Designing a helical minibinder for a bacterial lipoprotein

How does a small protein grip a surface that offers only scattered nonpolar patches among amides and arginines? That is the problem at this site on the target, a lipoprotein from Gammaproteobacteria: polar groups that are covered up generally need new partners to replace water. All structures and outcomes here are computed predictions, untested by experiment.

Target sequence: MKNIKHFISMLTMLLLIGCSTSQPVLNMTSNPIPAKLSDQQISRAIINAGISKKWIMKEERPGVIRGHIQVRQHQATIDIPYTTHDYSITYVNSVNLDDNGSGKIHRNYNRWIAGLNQAIQLELNRASNYQ

Starting binder, 63 residues: NSNADLSEEEKEDIREQMEHARAKAQELEAQIAAGGDGDIQAALKQRLKNTYQVIEVYRQQLQ

The two are predicted to dock like this:
């Protein structure tokens, strides 16, 4: 009886040694923006950061920038809503990134978002230093 | 599955980015511990939370 319990526990752990290539979609929310930046300065900083990371960026409407990236056969689309106080990076859809609608995606997407967020923070800090 | 295709150079870049994010987290932790205005404290805490998310993303890339 005891050996069956340990066997079932080990089998459960083997099933939980999960694949690391599929991760929860990263939505980076409420990233603070330095004070005293105008909407134009913020929009320019976000667009320039996106360009530096090979995103195609366009402000679709006031306070919302849409980004698109393609790396070989993989594509992703995001929205970047912003105010004068914060911005977020929100997943929209993708092509060939293993998104089956479960709220998970290929981990490369999350790496691209982390790099993009770092670039946005750098550009916003640069804009703040020229006040 | 293309993730087994990370080169040693790409892995080293991820390690460098993760170490930079860890250093930023330590700096934010020190600023929060020093205290200050409530609005500034809230912004520092949100930046720290987002920095921890970045660290975890990079850590998972290396597994």
């Amino acid at each position: 009886m005891k050996n069956i319990k340990h066997f079932i526990s080990m089998l459960t752990m083997l099933l939980l040694i999960g694949c690391s290539t599929s991760q929860p979609v990263l939505n980076m929310t409420s990233n603070p923006i330095p004070a005293k930046l105008s909407d134009q300065q913020i929009s320019r900083a976000i667009i320039n950061a996106g360009i530096s990371k090979k995103w195609i960026m366009k402000e679709e409407r006031p306070g919302v920038i849409r980004g698109h990236i393609q790396v070989r056969q993989h594509q992703a689309t995001i929205d970047i809503p912003y105010t004068t106080h914060d911005y977020s990076i929100t997943y929209v859809n993708s092509v060939n990134l293993d998104d089956n609608g479960s709220g998970k995606i290929h981990r490369n997407y999350n790496r691209w978002i982390a790099g993009l967020n770092q670039a946005i923070q750098l550009e916003l800090n640069r804009a703040s230093n020229y006040q | 599955n293309s993730n087994a295709d990370l080169s040693e150079e790409e892995k080293e870049d991820i390690r460098e980015q993760m170490e930079h994010a860890r250093a930023k987290a330590q700096e934010l932790e020190a600023q929060i511990a020093a205290g200050g205005d409530g609005d500034i404290q809230a912004a520092l805490k949100q930046r720290l939370k987002n920095t921890y998310q970045v660290i975890e993303v990079y850590r998972q890339q290396l597994q």

The binder's second helix lies across a target loop, Met28 to Pro32, and a helical stretch running from target Arg107. Each step applies one or more swaps to the incumbent, the best binder so far.

Step 1. Problem: Binder Val54 rests against target Met28 and Ala114. What does V54S do? Solution: It is predicted to weaken binding, so valine stays. Serine only grazes those residues, and binder Gln17 loses its hydrogen bond to target Gln118. A small hydroxyl side chain probably covers this nonpolar patch poorly.

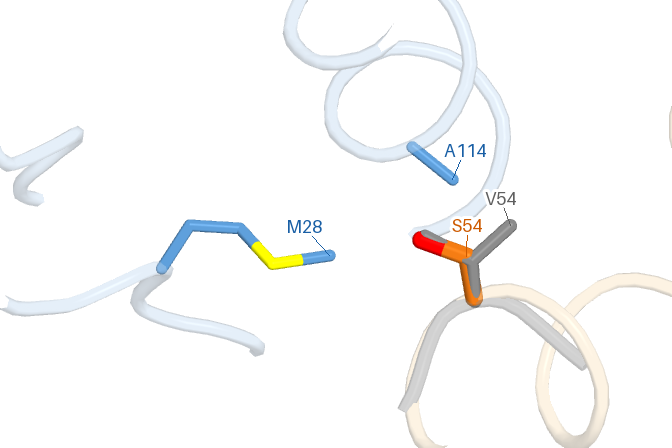
V54S beside target Met28 and Ala114, with the old side chain gray, the new one orange and target residues blue. Each close-up shows one of several predicted models, with close polar atoms joined by dashes; only those that persist from model to model count as bonds in the text.

Step 2. Problem: Binder Lys24, in the first helix, just brushes target Gln121. How does K24L fare? Solution: The ranking is about level, and the incumbent stays. Leucine makes equally little contact, suggesting that the position is too peripheral for this change to matter.

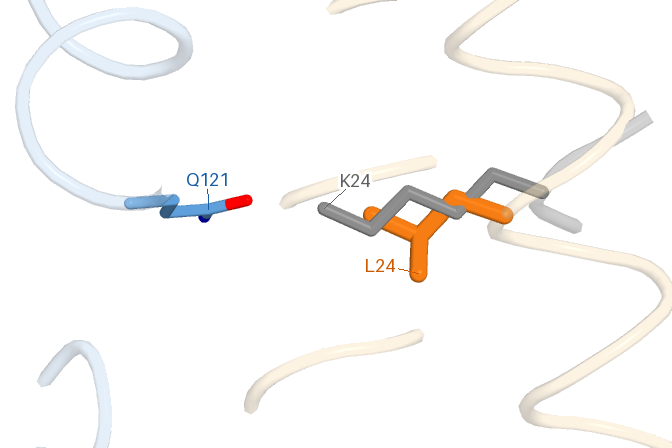
K24L near target Gln121.

Step 3. Problem: Binder His20 grazes target Gln118, while binder Gln61 lies against target Arg107 and Arg111, hydrogen bonding to the former's backbone and to the latter. What follows from H20L/Q61N? Solution: The pair outperforms in silico and is carried forward. Leu20 has no lasting contact, and Asn61 keeps the glutamine's partners. Binder Tyr58 gains contact with target Arg111, though binder Gln17 loses its bond to target Gln118. The shorter amide may seat the helix more snugly, but neither swap is tested alone.

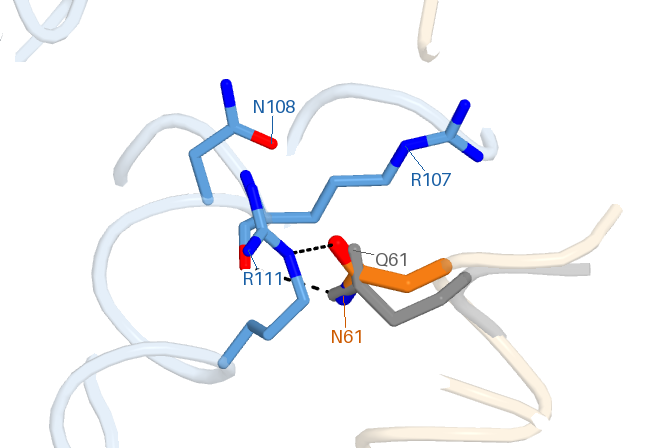
Q61N with target Arg107, Asn108 and Arg111.

Step 4. Problem: Binder Gln60 touches and hydrogen bonds to target Gln23, and its backbone bonds to target Arg107. What is the effect of Q60H? Solution: It ranks worse and is dropped. Histidine keeps the backbone bond and still touches Gln23, but no longer hydrogen bonds to it. The rigid ring probably cannot position its polar atoms as the flexible amide does.

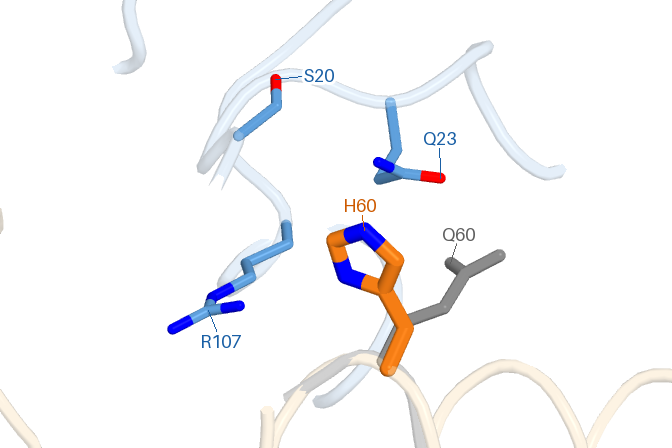
Q60H with target Ser20, Gln23 and Arg107.

Step 5. Problem: Binder Arg47, in the second helix, leans on target Pro32. How does R47Y compare? Solution: The swap is predicted to strengthen binding and joins the incumbent. Tyrosine keeps the proline contact and reaches target Gln121, forming a hydrogen bond. Binder Gln17 gains a backbone bond to target Gln118, while binder Gln46 leaves Pro32. Aromatic rings sit well on proline, and shedding a positive charge near an arginine-bearing site may also help.

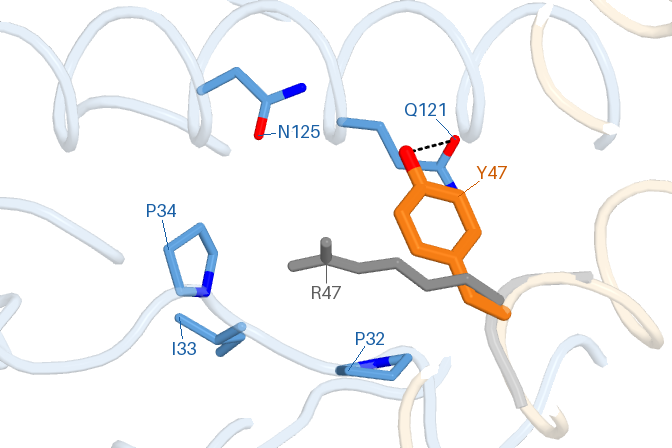
R47Y with target Pro32, Gln121 and their neighbours.

Step 6. Problem: Binder Ile14, in the first helix, sits against target Arg111. What happens with I14R? Solution: It ranks far worse, and isoleucine is retained. The binder can no longer be placed reliably, so its new contacts are unknown. Repulsion between neighbouring arginines is a plausible cause.

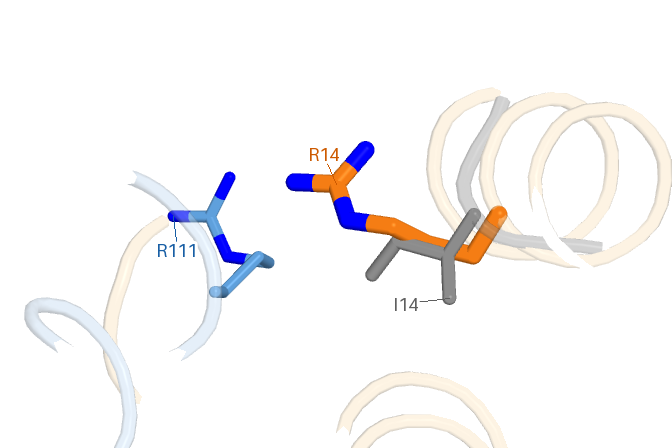
I14R beside target Arg111.

Step 7. Problem: Binder Tyr58 now spans target Arg111, Ala114 and Gln118, hydrogen bonding to Gln118 and the backbone of target Gly115. What does Y58S bring? Solution: It is predicted to diminish binding greatly and is discarded. Serine holds no steady contact, binder Val57 comes away from Arg111 and Ala114, and binder Ala43 leaves target Pro32. The tyrosine's reach seems to help seat the whole helix.

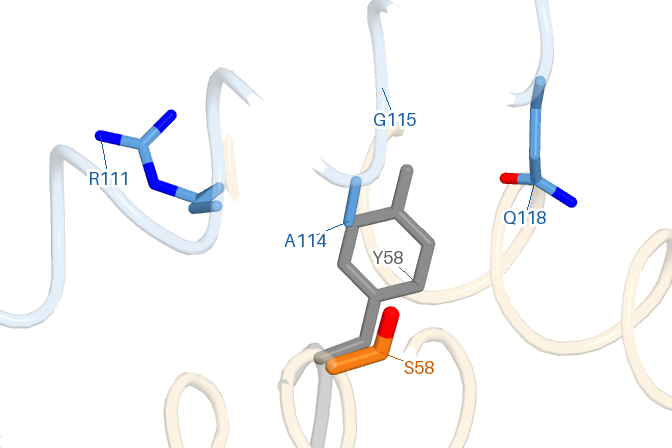
Y58S with target Arg111, Ala114, Gly115 and Gln118.

Step 8. Problem: Binder Ser2 skims target His106, and binder Glu10 has no stable partner. Binder Asn50 rests on target Met28 and hydrogen bonds to target Asn31 and the Thr29 backbone. How does S2N/E10R/N50L rank? Solution: Far worse, leaving the incumbent in place. No dependable binding arrangement emerges. Leucine's side chain cannot make the asparagine's hydrogen bonds, a likely cost, although the other swaps may contribute.

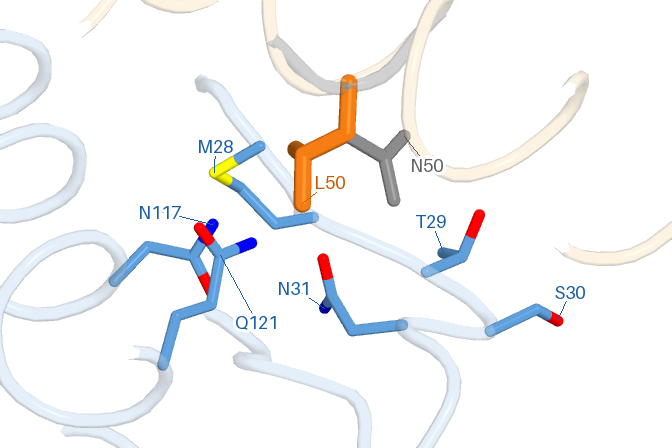
N50L, laid onto the earlier design's pose, with target residues including Met28, Thr29 and Asn31.

Step 9. Problem: Binder Gln17 bonds through its backbone to target Gln118, binder Gln46 bonds to the target Thr29 backbone and touches Ser30, and binder Tyr58 spans the target helix. What comes of Q17S/Q46K/Y58V? Solution: It underperforms heavily in silico and is rejected. Ser17 adds a side-chain bond to Gln118, Lys46 touches target Ser30 and Pro32 without the Thr29 bond, and Val58 has no steady contact. Binder Asn50 also loses its Thr29 bond. A new salt bridge from binder Glu10 to target Arg72 does not compensate. Step 7 makes the missing tyrosine the leading suspect.

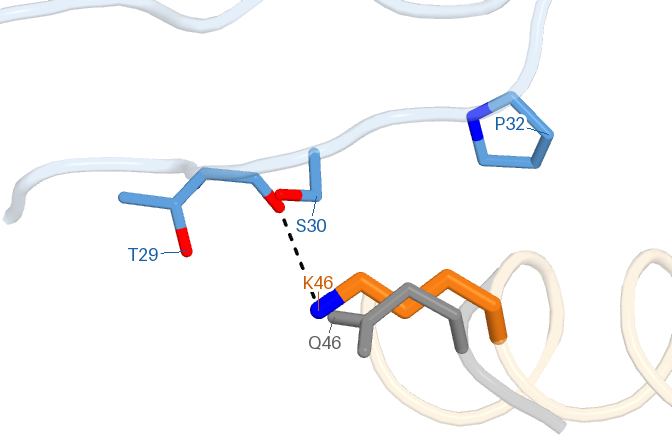
Q46K with target Thr29, Ser30 and Pro32.

Step 10. Problem: Binder Gln17 has its backbone bond to target Gln118, which binder Leu20 grazes. Binder Tyr47 meets target Pro32 and hydrogen bonds to Gln121. Where does Q17N/L20E/Y47F land? Solution: It ranks worse, so nothing is kept. Asn17 and Glu20 repeat the old contacts, while Phe47 touches the same partners without the hydrogen bond. Binder Val57 loses target Arg111. The missing hydroxyl may matter, but so may the other swaps.

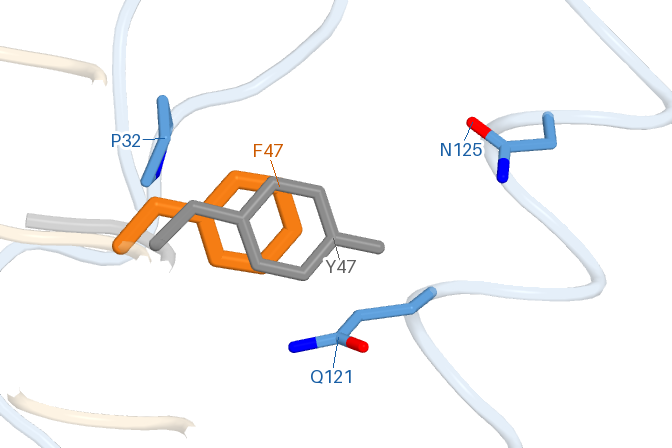
Y47F with target Pro32, Gln121 and Asn125.

Step 11. Problem: Along the second helix, binder Tyr47 engages target Pro32 and Gln121, binder Asn50 the target's Met28 loop, and binder Asn61 target Arg107 and Arg111. What does Y47E/N50E/N61Y do? Solution: The set is predicted to weaken binding sharply and is dropped. No trustworthy placement results. Charging the loop-facing positions and replacing a compact amide with a bulky ring may disrupt both ends of the interface, though the effects cannot be separated.

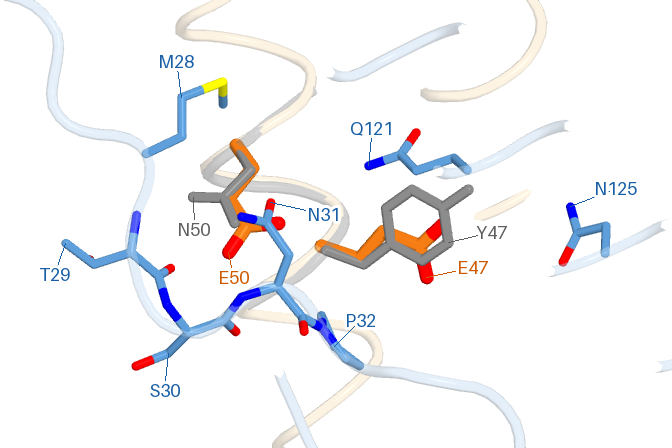
N50E and Y47E, laid onto the earlier design's pose, with target Met28 to Pro32, Gln121 and Asn125.

Step 12. Problem: Binder Ser2 and Ala21 lightly touch target His106 and Gln118, respectively. Binder Gln46 bonds to the target Thr29 backbone and rests on Ser30. How does S2N/A21L/Q46T fare? Solution: It underperforms in silico, and the incumbent holds. Asn2 meets target His74, and Thr46 shifts to target Pro32, giving up the Thr29 bond. Binder Tyr47 trades its bond to target Gln121 for one to the Pro32 backbone, while binder Ile14 and Gln17 lose their links to target Arg111 and Gln118. These losses may outweigh the gains.

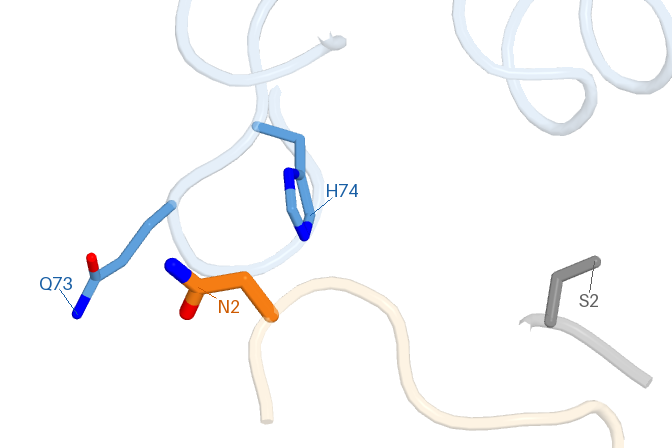
S2N with target Gln73 and His74, the old binder laid onto the new pose.

Step 13. Problem: Binder Ser2 skims target His106, and binder Glu10 lacks a regular partner. What about S2N/E10L? Solution: The pair is predicted to diminish binding and is set aside. Asn2 makes no lasting contact, and Leu10 only brushes target Arg111. The contacts do not explain the result.

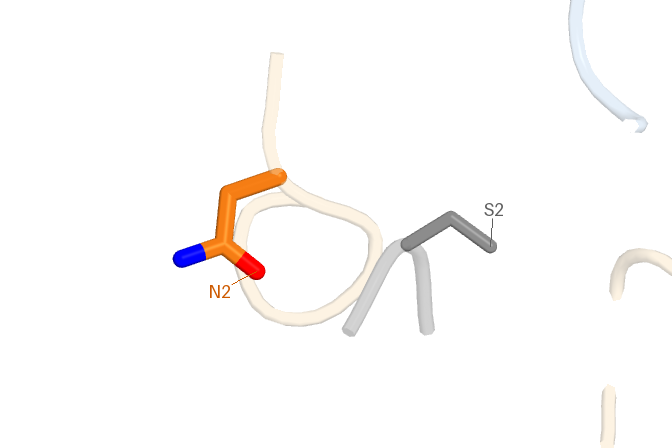
S2N, the old binder laid onto the new pose, with no target residue close enough to draw.

Step 14. Problem: Binder Asn1 has no stable contact, binder Ile14 lies against target Arg111, and binder Tyr47 engages target Pro32 and Gln121. What follows from N1Q/I14V/Y47T? Solution: The set is predicted to boost binding and becomes the incumbent. Yet the new contacts are all faint: Gln1 with target Arg72, Val14 with Arg111, and Thr47 with Pro32 and Gln121. Binder Gln46 moves from target Ser30 onto Pro32. The gain has no clear explanation in these contacts, but the ring at position 47 is evidently dispensable here.

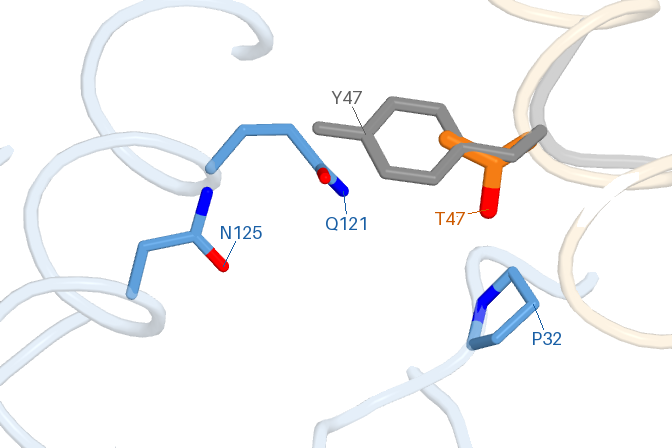
Y47T with target Pro32, Gln121 and Asn125.

Step 15. Problem: Binder Gln1 grazes target Arg72, binder Gln17 bonds through its backbone to target Gln118, and binder Asn61 holds target Arg107 and Arg111. How does Q1N/Q17R/N61Q compare? Solution: It ranks far worse and is not adopted. The binder sits differently, with Arg17 touching and hydrogen bonding to target His85, and neither Asn1 nor Gln61 steadily engaged. Since the starting design also has Asn1 and Gln61, suspicion falls on the arginine, without proof.

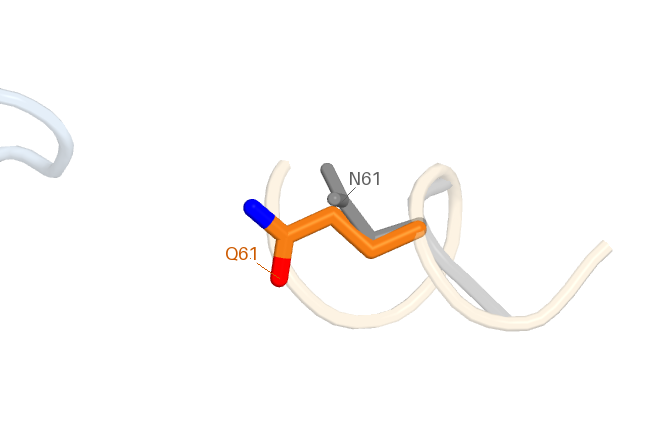
N61Q, the old binder laid onto the new pose, with no target residue near enough to show.

Step 16. Problem: Binder Ala21, in the first helix, just reaches target Gln118. What does A21L do alone? Solution: It ranks worse, and alanine stays. Leucine gains no real contact. Binder Gln46 picks up target Ser30, but binder Asn3 loses its bond to target His74 and its contact with His106. As in step 12, binder Gln17 loses its backbone bond to Gln118, suggesting that the added bulk nudges the first helix.

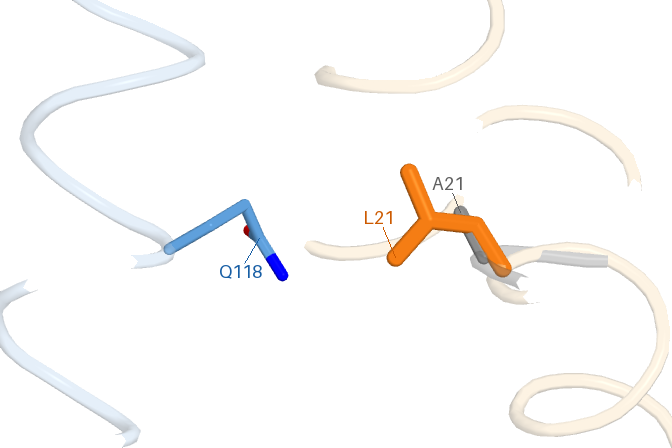
A21L near target Gln118, the old binder laid onto the new pose.

The best design is the incumbent from step 14, carrying N1Q/I14V/H20L/R47T/Q61N. It ranks far better than the start, and its interface is predicted with confidence.

Final sequence: QSNADLSEEEKEDVREQMELARAKAQELEAQIAAGGDGDIQAALKQTLKNTYQVIEVYRQNLQ

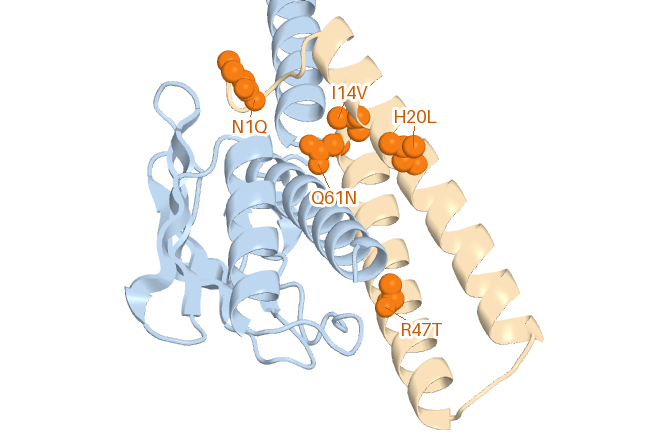
The final complex, with the target pale blue, the binder pale orange and side chains that differ from the start as orange spheres.

What, then, does this target want? The predictions favor an interface carried by the binder's second helix. Single swaps support a tyrosine at position 58, lying along the target helix and bonding to its Gly115 and Gln118; a nonpolar valine at 54 over target Met28 and Ala114; and glutamine over histidine at 60. Compact amides seem to suit binder positions 50 and 61, where they bond to the target backbone, though that evidence comes from combined swaps. Binder position 47 fares best in designs with a neutral, hydroxyl-bearing tyrosine or threonine.

In the binder, the predictions argue against shrinking Tyr58, putting serine at 54, enlarging Ala21 to leucine, or placing arginine at 14, opposite target Arg111.